How does a small protein grip a surface where greasy side chains lie right beside charged ones? That is the problem posed by this mostly helical site on a RiboL-PSP-HEPN domain-containing protein from Lewinella sp. W8.

The target sequence, possibly one domain of the protein: MPNTRISGNYSRKEQDMIRSYVLLVHAEIESFFEERAKSKVESEFIKWKNKRKRSNTLLNLVAFLGAEIDWSKKKRTDKDQIQFRLNVLVTHFQNGVVQKNNGIKPDNLFKLLLPTGLEVADFDPTWLIEMENFGKDRGTIAHQPLSVQNTIDKVTEVDRIKNRILPEIAILDRLLSNK

The starting design, a 66-residue minibinder with three helices: MAKEFFEEFEKLDVKEYKKVYIKYLEYMRRNGFLKSDDEYERLLRAIDKNIEDLAEFLKEFLKDPK

Modelled complex:
């Protein structure tokens, strides 16, 4: 197969590869935050079941989600009503928050991560602006006609992801481990 | 914020829990976490409906383990 490049075809092929890269990075980051939030809540609930440890994560679940569940239902055969209620909260978080999440803009991240124990102050404000813009760029790539899309510079995008997006994710992951 | 919210709960009796939740809800509205007046009213009604059961849960959940 000839590797001869026509300037317009080469530029369009490179743009398609860069666009695919951005979409994949976005999906990987979204999957990471969704799984991280889910696993944090699961692991802290397991600690309650095994050791009756009242962790900060469980306290935040009650604070953020407690008004939203129906507390009037009681399970007559359940000997541990606290554990039953915590399970309702954990299930609501997993099915009503994590599973329904779509995106990684700041409002998505707050809904996923504040109930698990992170606070607004734990997020770098410059990084939040970057995540808002990254989410908008992904939306344009995924849903807009090519005629309205800006050209993507590969070097700039790789630098944004590697040096401005990913490092703060690692910081948040470490912070969440300490919650 | 969530730590401050819980510290108020630990200090209050059941009749005061609703006031704390309403303060929290107003904080959320001021900071744009609630998108509509309909959502705010729904949460107010949910608090009214659930506050006694929630307070009963919190009394037991916040006790120190023996």
């Amino acid at each position: 197969m000839p590797n001869t490049r026509i300037s317009g075809n080469y530029s369009r092929k490179e743009q398609d590869m860069i666009r695919s890269y951005v979409l994949l990075v976005h999906a990987e980051i979204e999957s990471f935050f969704e799984e991280r939030a889910k696993s944090k809540v699961e692991s802290e609930f397991i600690k309650w079941k095994n050791k009756r440890k009242r962790s900060n994560t469980l306290l935040n679940l009650v604070a953020f989600l407690g008004a939203e569940i129906d507390w009037s239902k009681k399970k007559r055969t359940d000997k541990d009503q606290i554990q039953f209620r915590l399970n309702v909260l954990v299930t609501h978080f997993q099915n009503g928050v994590v599973q329904k999440n779509n995106g990684i803009k700041p409002d998505n991240l707050f809904k996923l991560l504040l109930p698990t124990g992170l606070e607004v102050a734990d997020f770098d404000p410059t990084w939040l602006i970057e995540m808002e813009n990254f989410g908008k760029d992904r939306g344009t790539i995924a849903h807009q006609p090519l005629s309205v899309q800006n050209t993507i510079d590969k070097v700039t995008e790789v630098d944004r992801i590697k040096n401005r997006i990913l490092p703060e994710i690692a910081i948040l992951d470490r912070l969440l481990s300490n919650k | 914020m969530a730590k401050e919210f819980f510290e108020e709960f630990e200090k209050l009796d059941v009749k005061e829990y609703k006031k704390v939740y309403i303060k929290y809800l107003e904080y959320m509205r001021r900071n744009g976490f609630l998108k509509s007046d309909d959502e705010y009213e729904r949460l107010l009604r949910a608090i009214d409906k659930n506050i006694e059961d929630l307070a009963e849960f919190l009394k037991e959940f916040l006790k120190d383990p023996k």

Every structure and every change in binding here comes from computation, not measurement. Each variant is built from and compared with the baseline, the best design so far. Replacements always refer to the binder.

## Variant 1: A2P and F57P

A2P with F57P is predicted to bind far worse. A2 only grazes the target, but F57, in helix 3, rests against target V62, W71, I82, R85 and L86. Proline probably both empties that space and disrupts the helix, though no reliable pose emerges to confirm it.

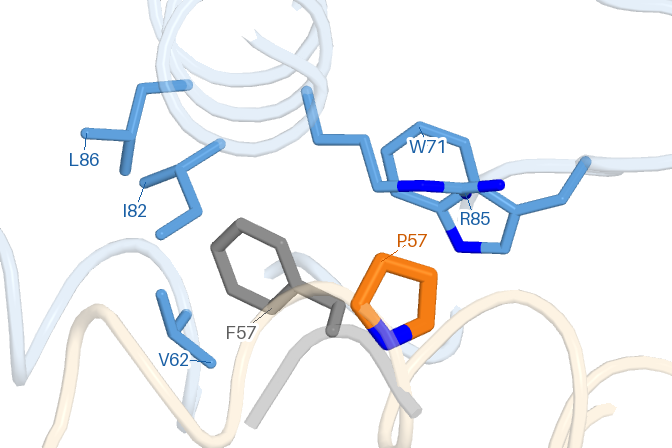
F57P beside target V62, W71 and I82, with the old side chain gray, the new one orange and target residues blue. These views use one predicted model apiece and draw its polar contacts as dashes; the discussion ignores those that don't recur across predictions.

## Variant 2: F6L and F61R

Combining F6L and F61R is expected to hurt badly, and the binder's placement becomes uncertain. In the baseline, F6 in helix 1 touches target L59, while F61, late in helix 3, nestles among target W48, L58, L59, V62, I82 and L86. Arginine would bring a charge into that oily pocket, beside the target's positive R54.

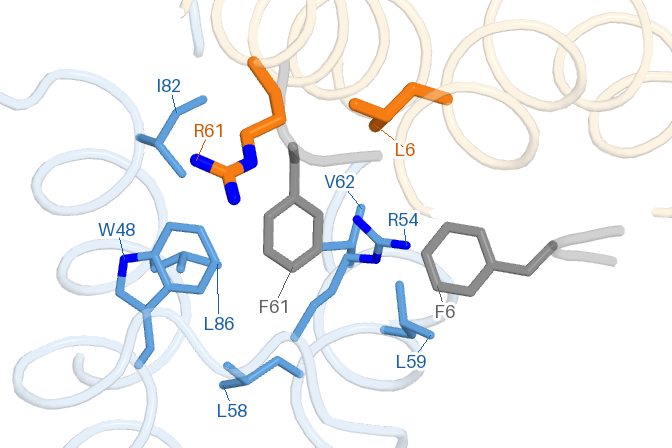
F61R and F6L laid onto the baseline pose, near target W48, R54 and L59.

## Variant 3: F6Y and N50S

F6Y and N50S leave predicted binding about level, so neither is kept. Y6 adds hydrogen bonds to the target backbone at L59 and A63. In helix 3, S50 still touches target W71 but loses asparagine's bond to the backbone of target I69. The gains and losses may cancel.

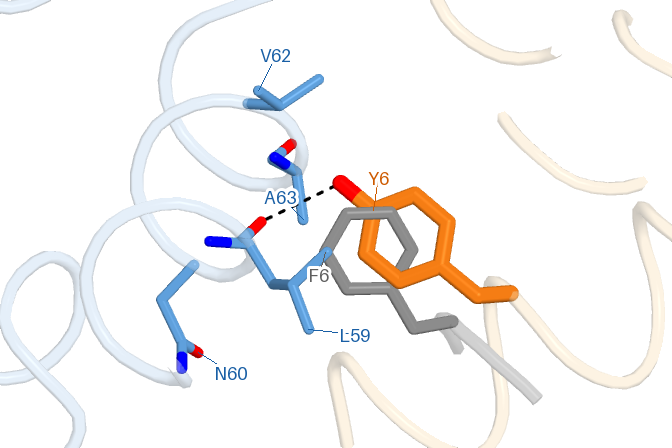
F6Y next to target L59 and A63.

## Variant 4: F5W and F57Y

With F5W and F57Y, the design is predicted to bind much worse and has no dependable pose. Tryptophan may be too bulky where F5, in helix 1, meets target A63. Alternatively, tyrosine's hydroxyl may fit poorly among target V62, I82 and L86.

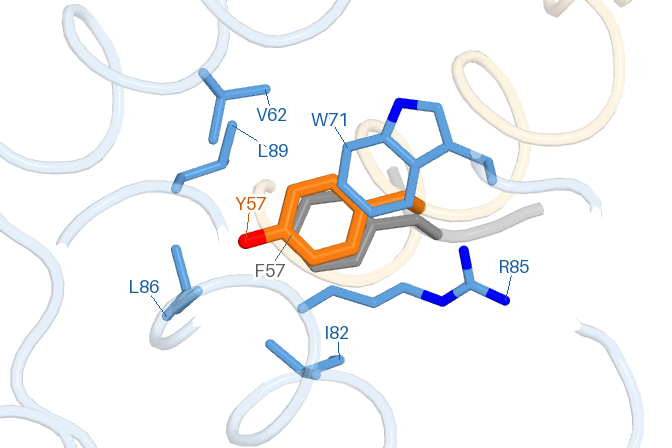
F57Y among target V62, W71, I82 and L86.

## Variant 5: Y21F and D53E

Y21F plus D53E is expected to make little difference, and the baseline stands. Removing the hydroxyl from Y21, in helix 2, removes its hydrogen bond to the backbone of target V62, so that bond looks dispensable. In helix 3, E53 leans on target W71 just as aspartate does.

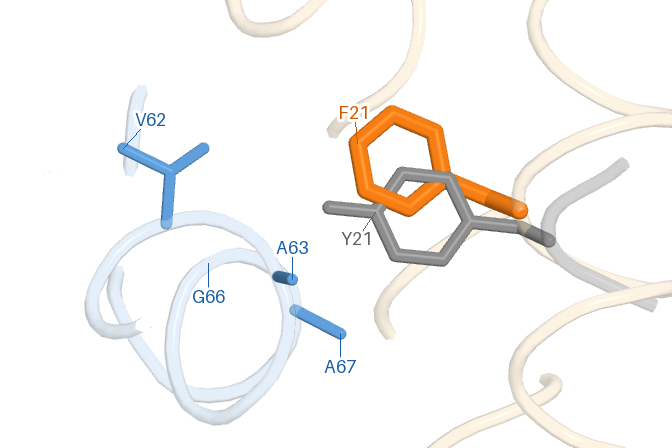
Y21F facing target V62 and A67.

## Variant 6: F61M and L62M

The pair F61M and L62M is predicted to bind worse, with no trustworthy pose. L62 bonds to target R54 through its backbone, which methionine could also do. Suspicion therefore falls on position 61, where a flexible chain may fill the pocket less well than the ring.

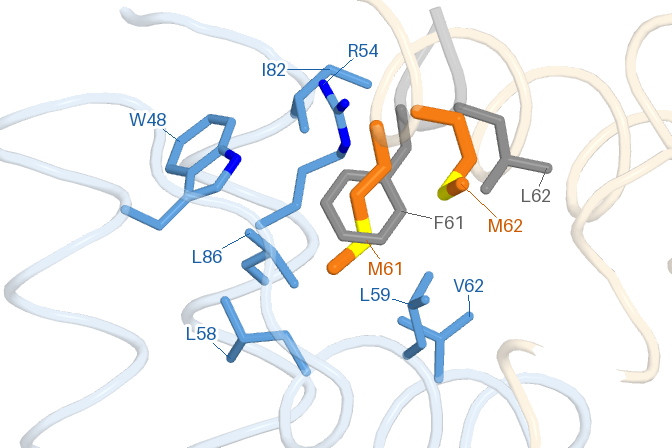
F61M and L62M near target W48, R54 and L59.

## Variant 7: F5Y and F61E

F5Y and F61E are expected to hurt severely. No convincing complex emerges, but burying glutamate among the target's leucines would mean stripping water from a charge, which is costly. The added hydroxyl at position 5, near target A63, may contribute too.

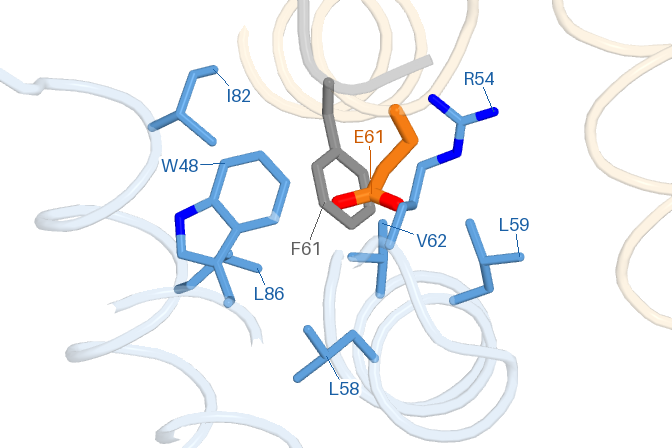
F61E laid onto the baseline pose, among target W48, L58, L59 and L86.

## Variant 8: A2V and D64Q

A2V with D64Q is predicted to bind better and becomes the baseline. Where alanine only brushes target N60, valine in helix 1 lies against N60, A63 and F64. In the binder's tail, Q64 trades aspartate's salt bridge with target R54 for a hydrogen bond to target R52 and contact with W48 and I82. Either end could supply the gain.

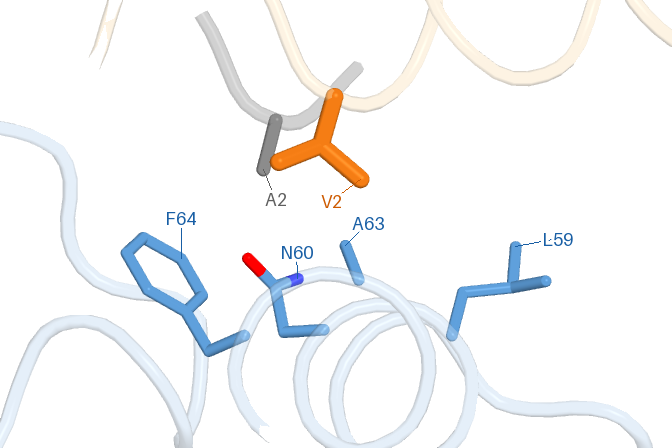
A2V beside target N60, A63 and F64.

## Variant 9: F33Y and N50Y

Predicted binding hardly moves with F33Y and N50Y, and both are set aside. Loop residue 33 stays against target F64, F110 and L114, exchanging V120 for K111 and P115. Y50 bonds to target D70 in place of the backbone at A67 and I69, apparently an even trade.

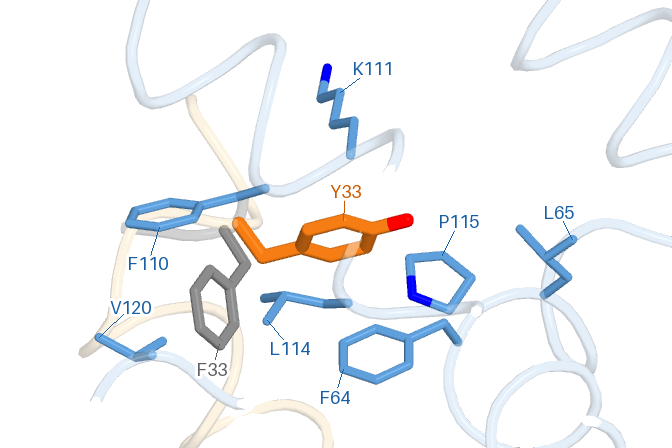
F33Y among target F64, F110, L114 and P115.

## Variant 10: F33Y and D53E

Paired with D53E, F33Y is expected neither to help nor to hurt, leaving the baseline unchanged. Y33 again reaches target K111 and P115, this time letting go of L114 and V120, while E53 stays on target W71. Both positions seem to tolerate a close chemical relative.

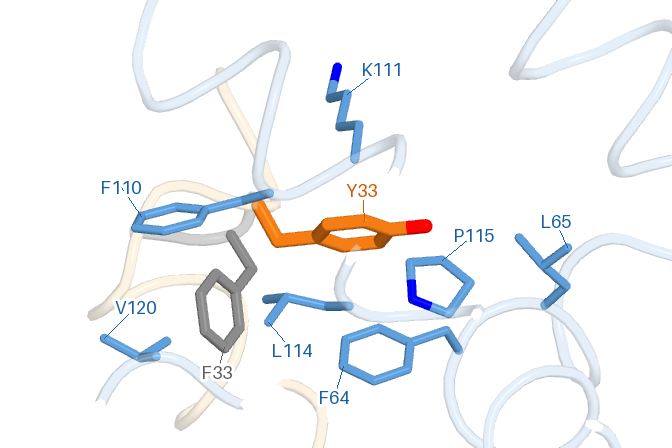
F33Y near target F110, K111 and P115.

## Variant 11: Y21A and K63Y

The design carrying Y21A and K63Y is predicted to bind far worse and cannot be placed reliably. K63, ending helix 3, scarcely meets the target, whereas Y21 bonds to the target backbone at V62 and A63. Since phenylalanine is tolerated at 21 in variant 5, losing the ring is a plausible cause, though K63Y cannot be cleared.

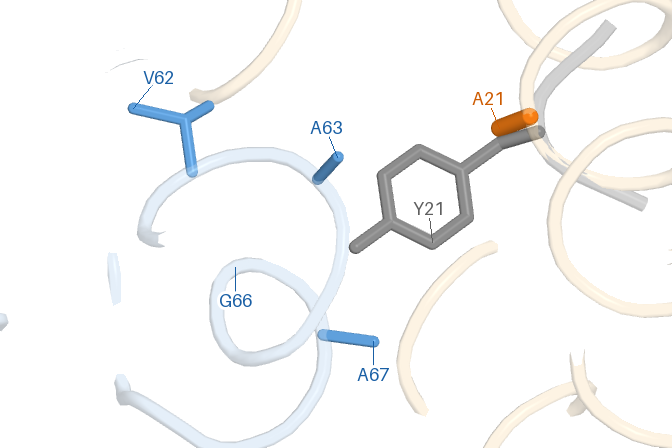
Y21A opposite target V62, A63 and A67.

## Variant 12: V2A and F5M

V2A and F5M have little predicted effect and are not adopted. Alanine gives up valine's packing on target N60, A63 and F64, and M5 loses the ring's contact with A63. These helix 1 contacts appear minor, which hints that D64Q matters more in variant 8.

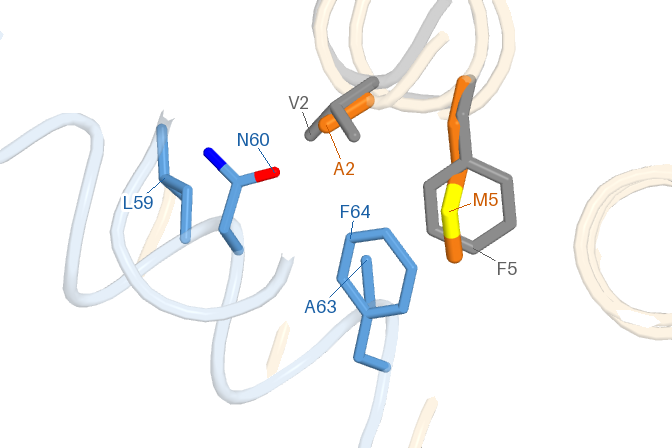
V2A and F5M alongside target N60, A63 and F64.

## Variant 13: K35T and F57L

Together, K35T and F57L are expected to hurt. Threonine removes a loop charge near target K111 but also loses contact with target D107. L57 keeps target V62, I82 and R85 while losing W71 and L86, and binder L54 and F61 shed contacts too. Looser packing may explain the decline.

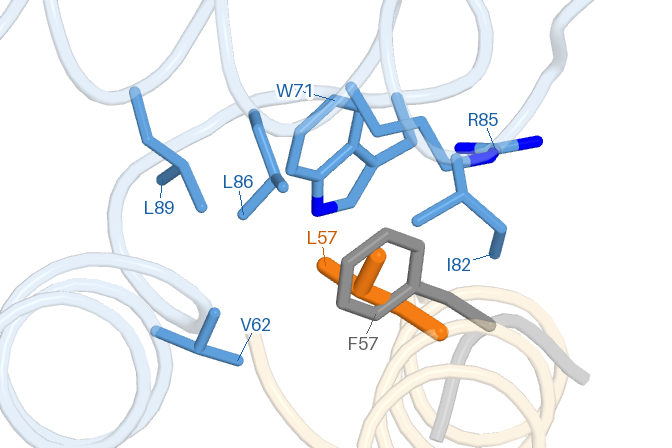
F57L among target V62, W71, I82 and L86.

## Variant 14: Y24F and F61L

Y24F and F61L are expected to help, and both enter the baseline. F24, in helix 2, covers target A63 and F64 as before, without a hydroxyl. L61 retains target W48, R54, L58, L59 and L86 but no longer reaches V62 or I82. Elsewhere, binder F33 gains a backbone hydrogen bond with target K111. The local contacts do not explain the gain; perhaps the binder seats differently.

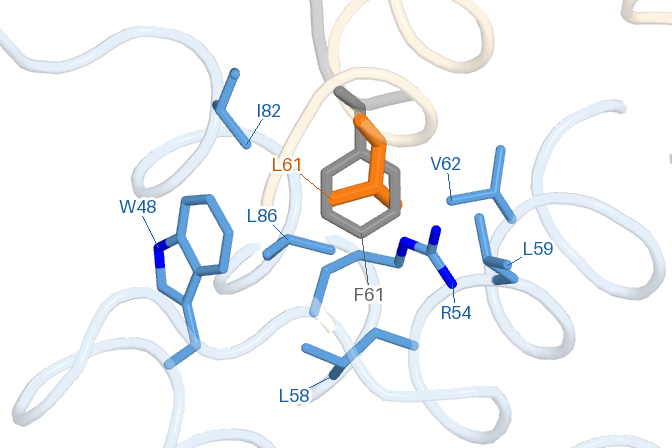
F61L surrounded by target W48, L58, L59 and L86.

## Variant 15: F33Y and F57L

Adding F33Y and F57L gives a design predicted to bind better, which takes over as the baseline. Y33 keeps phenylalanine's contacts, while L57 holds target V62, I82, R85 and L86 and releases W71 and L89. Those contacts offer no clear reason. Both replacements appear earlier without a gain, so their partners or the new F24 and L61 background may matter.

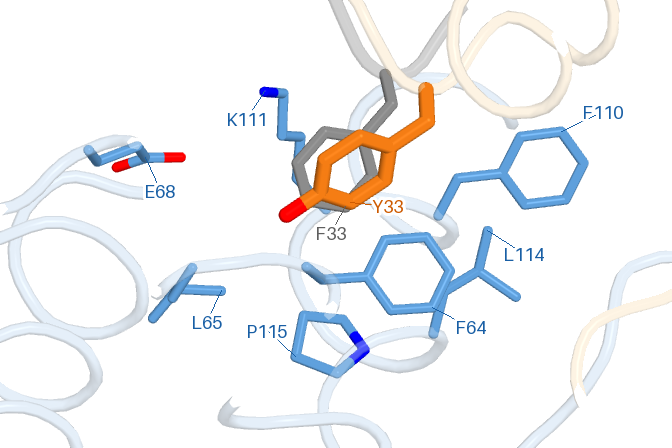
F33Y against target F64, F110, K111 and L114.

## Variant 16: A46N and E60D

A46N with E60D is predicted to bind about as well as the baseline, which stays. In helix 3, N46 makes a new hydrogen bond to the backbone of target A67, and D60 adds a salt bridge with target R54 while still touching I82. Competition from water may leave such bonds with little net value.

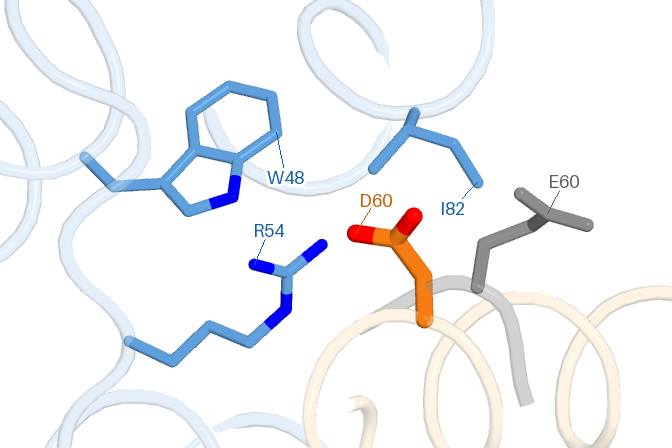
E60D near target W48, R54 and I82.

## Variant 17: L58M and E60D

L58M and E60D are expected to hurt. In helix 3, binder M58 extends leucine's contact with target V62 to A63, but binder F6 loses target L59 and binder L54 loses target V62. D60 touches target I82 without forming the salt bridge. Methionine may be crowding its neighbours.

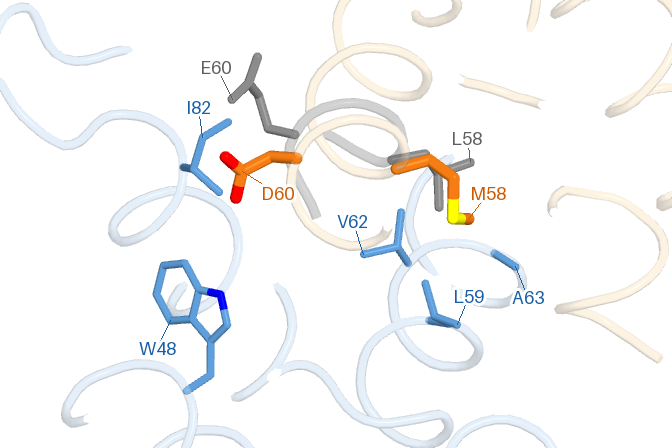
L58M and E60D beside target V62, A63 and I82.

## Variant 18: E8G and E60D

With E8G and E60D, predicted binding is essentially unchanged, and neither is retained. Position 8, in helix 1, has no lasting target contact with either residue. D60 again pairs with target R54, and binder L61 again loses target W48, possibly offsetting it.

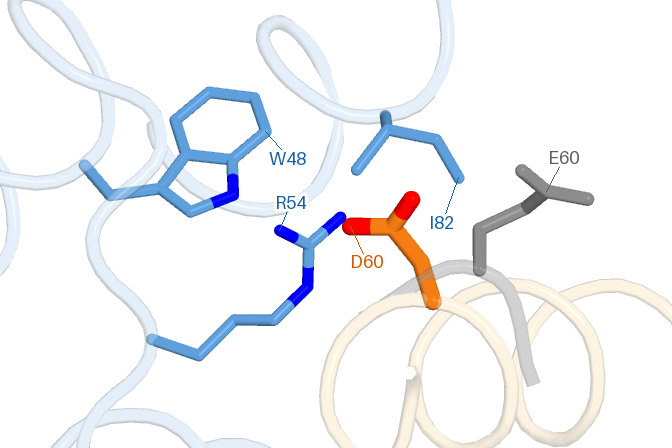
E60D with target R54 and I82.

## What the predictions favor

The best design is variant 15, predicted to bind far better than the start, with a confidently modelled interface. It carries A2V, Y24F, F33Y, F57L, F61L and D64Q.

Its sequence: MVKEFFEEFEKLDVKEYKKVYIKFLEYMRRNGYLKSDDEYERLLRAIDKNIEDLAELLKELLKQPK

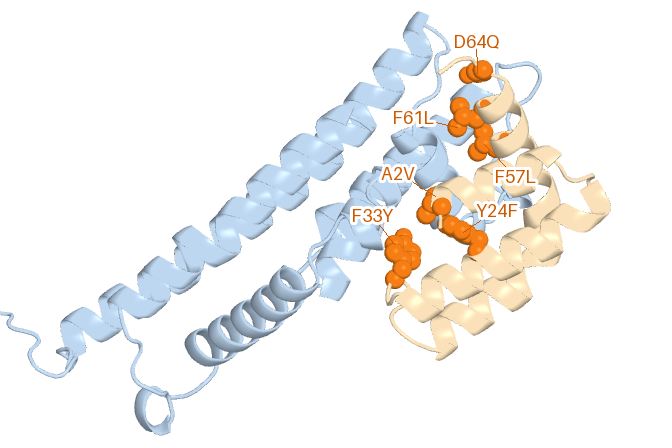
The final complex, with the target pale blue, the binder pale orange and side chains that differ from the start as orange spheres.

Because replacements come in pairs, lessons about single positions are inferences. The predictions favor a nonpolar core on helix 3, with binder position 57 against target V62, I82 and L86, and position 61 against target W48, L58, L59 and L86. The best design has leucine at both, although L57 fares worse alongside F61 and T35.

Around that core, they favor aromatic rings at binder positions 21 and 24, over the target helix bearing A63 and F64, and at 33, on the patch around target F110 and L114. A neutral glutamine at 64 appears to suit the edge by target W48. Extra hydrogen bonds and salt bridges do not reliably help.

The choices to avoid are a charge or methionine at binder position 61, proline or tyrosine at 57, methionine at 58 and alanine at 21. Above all, the predictions favor uncharged side chains that fit the target's greasy hollows, presented on an intact helix.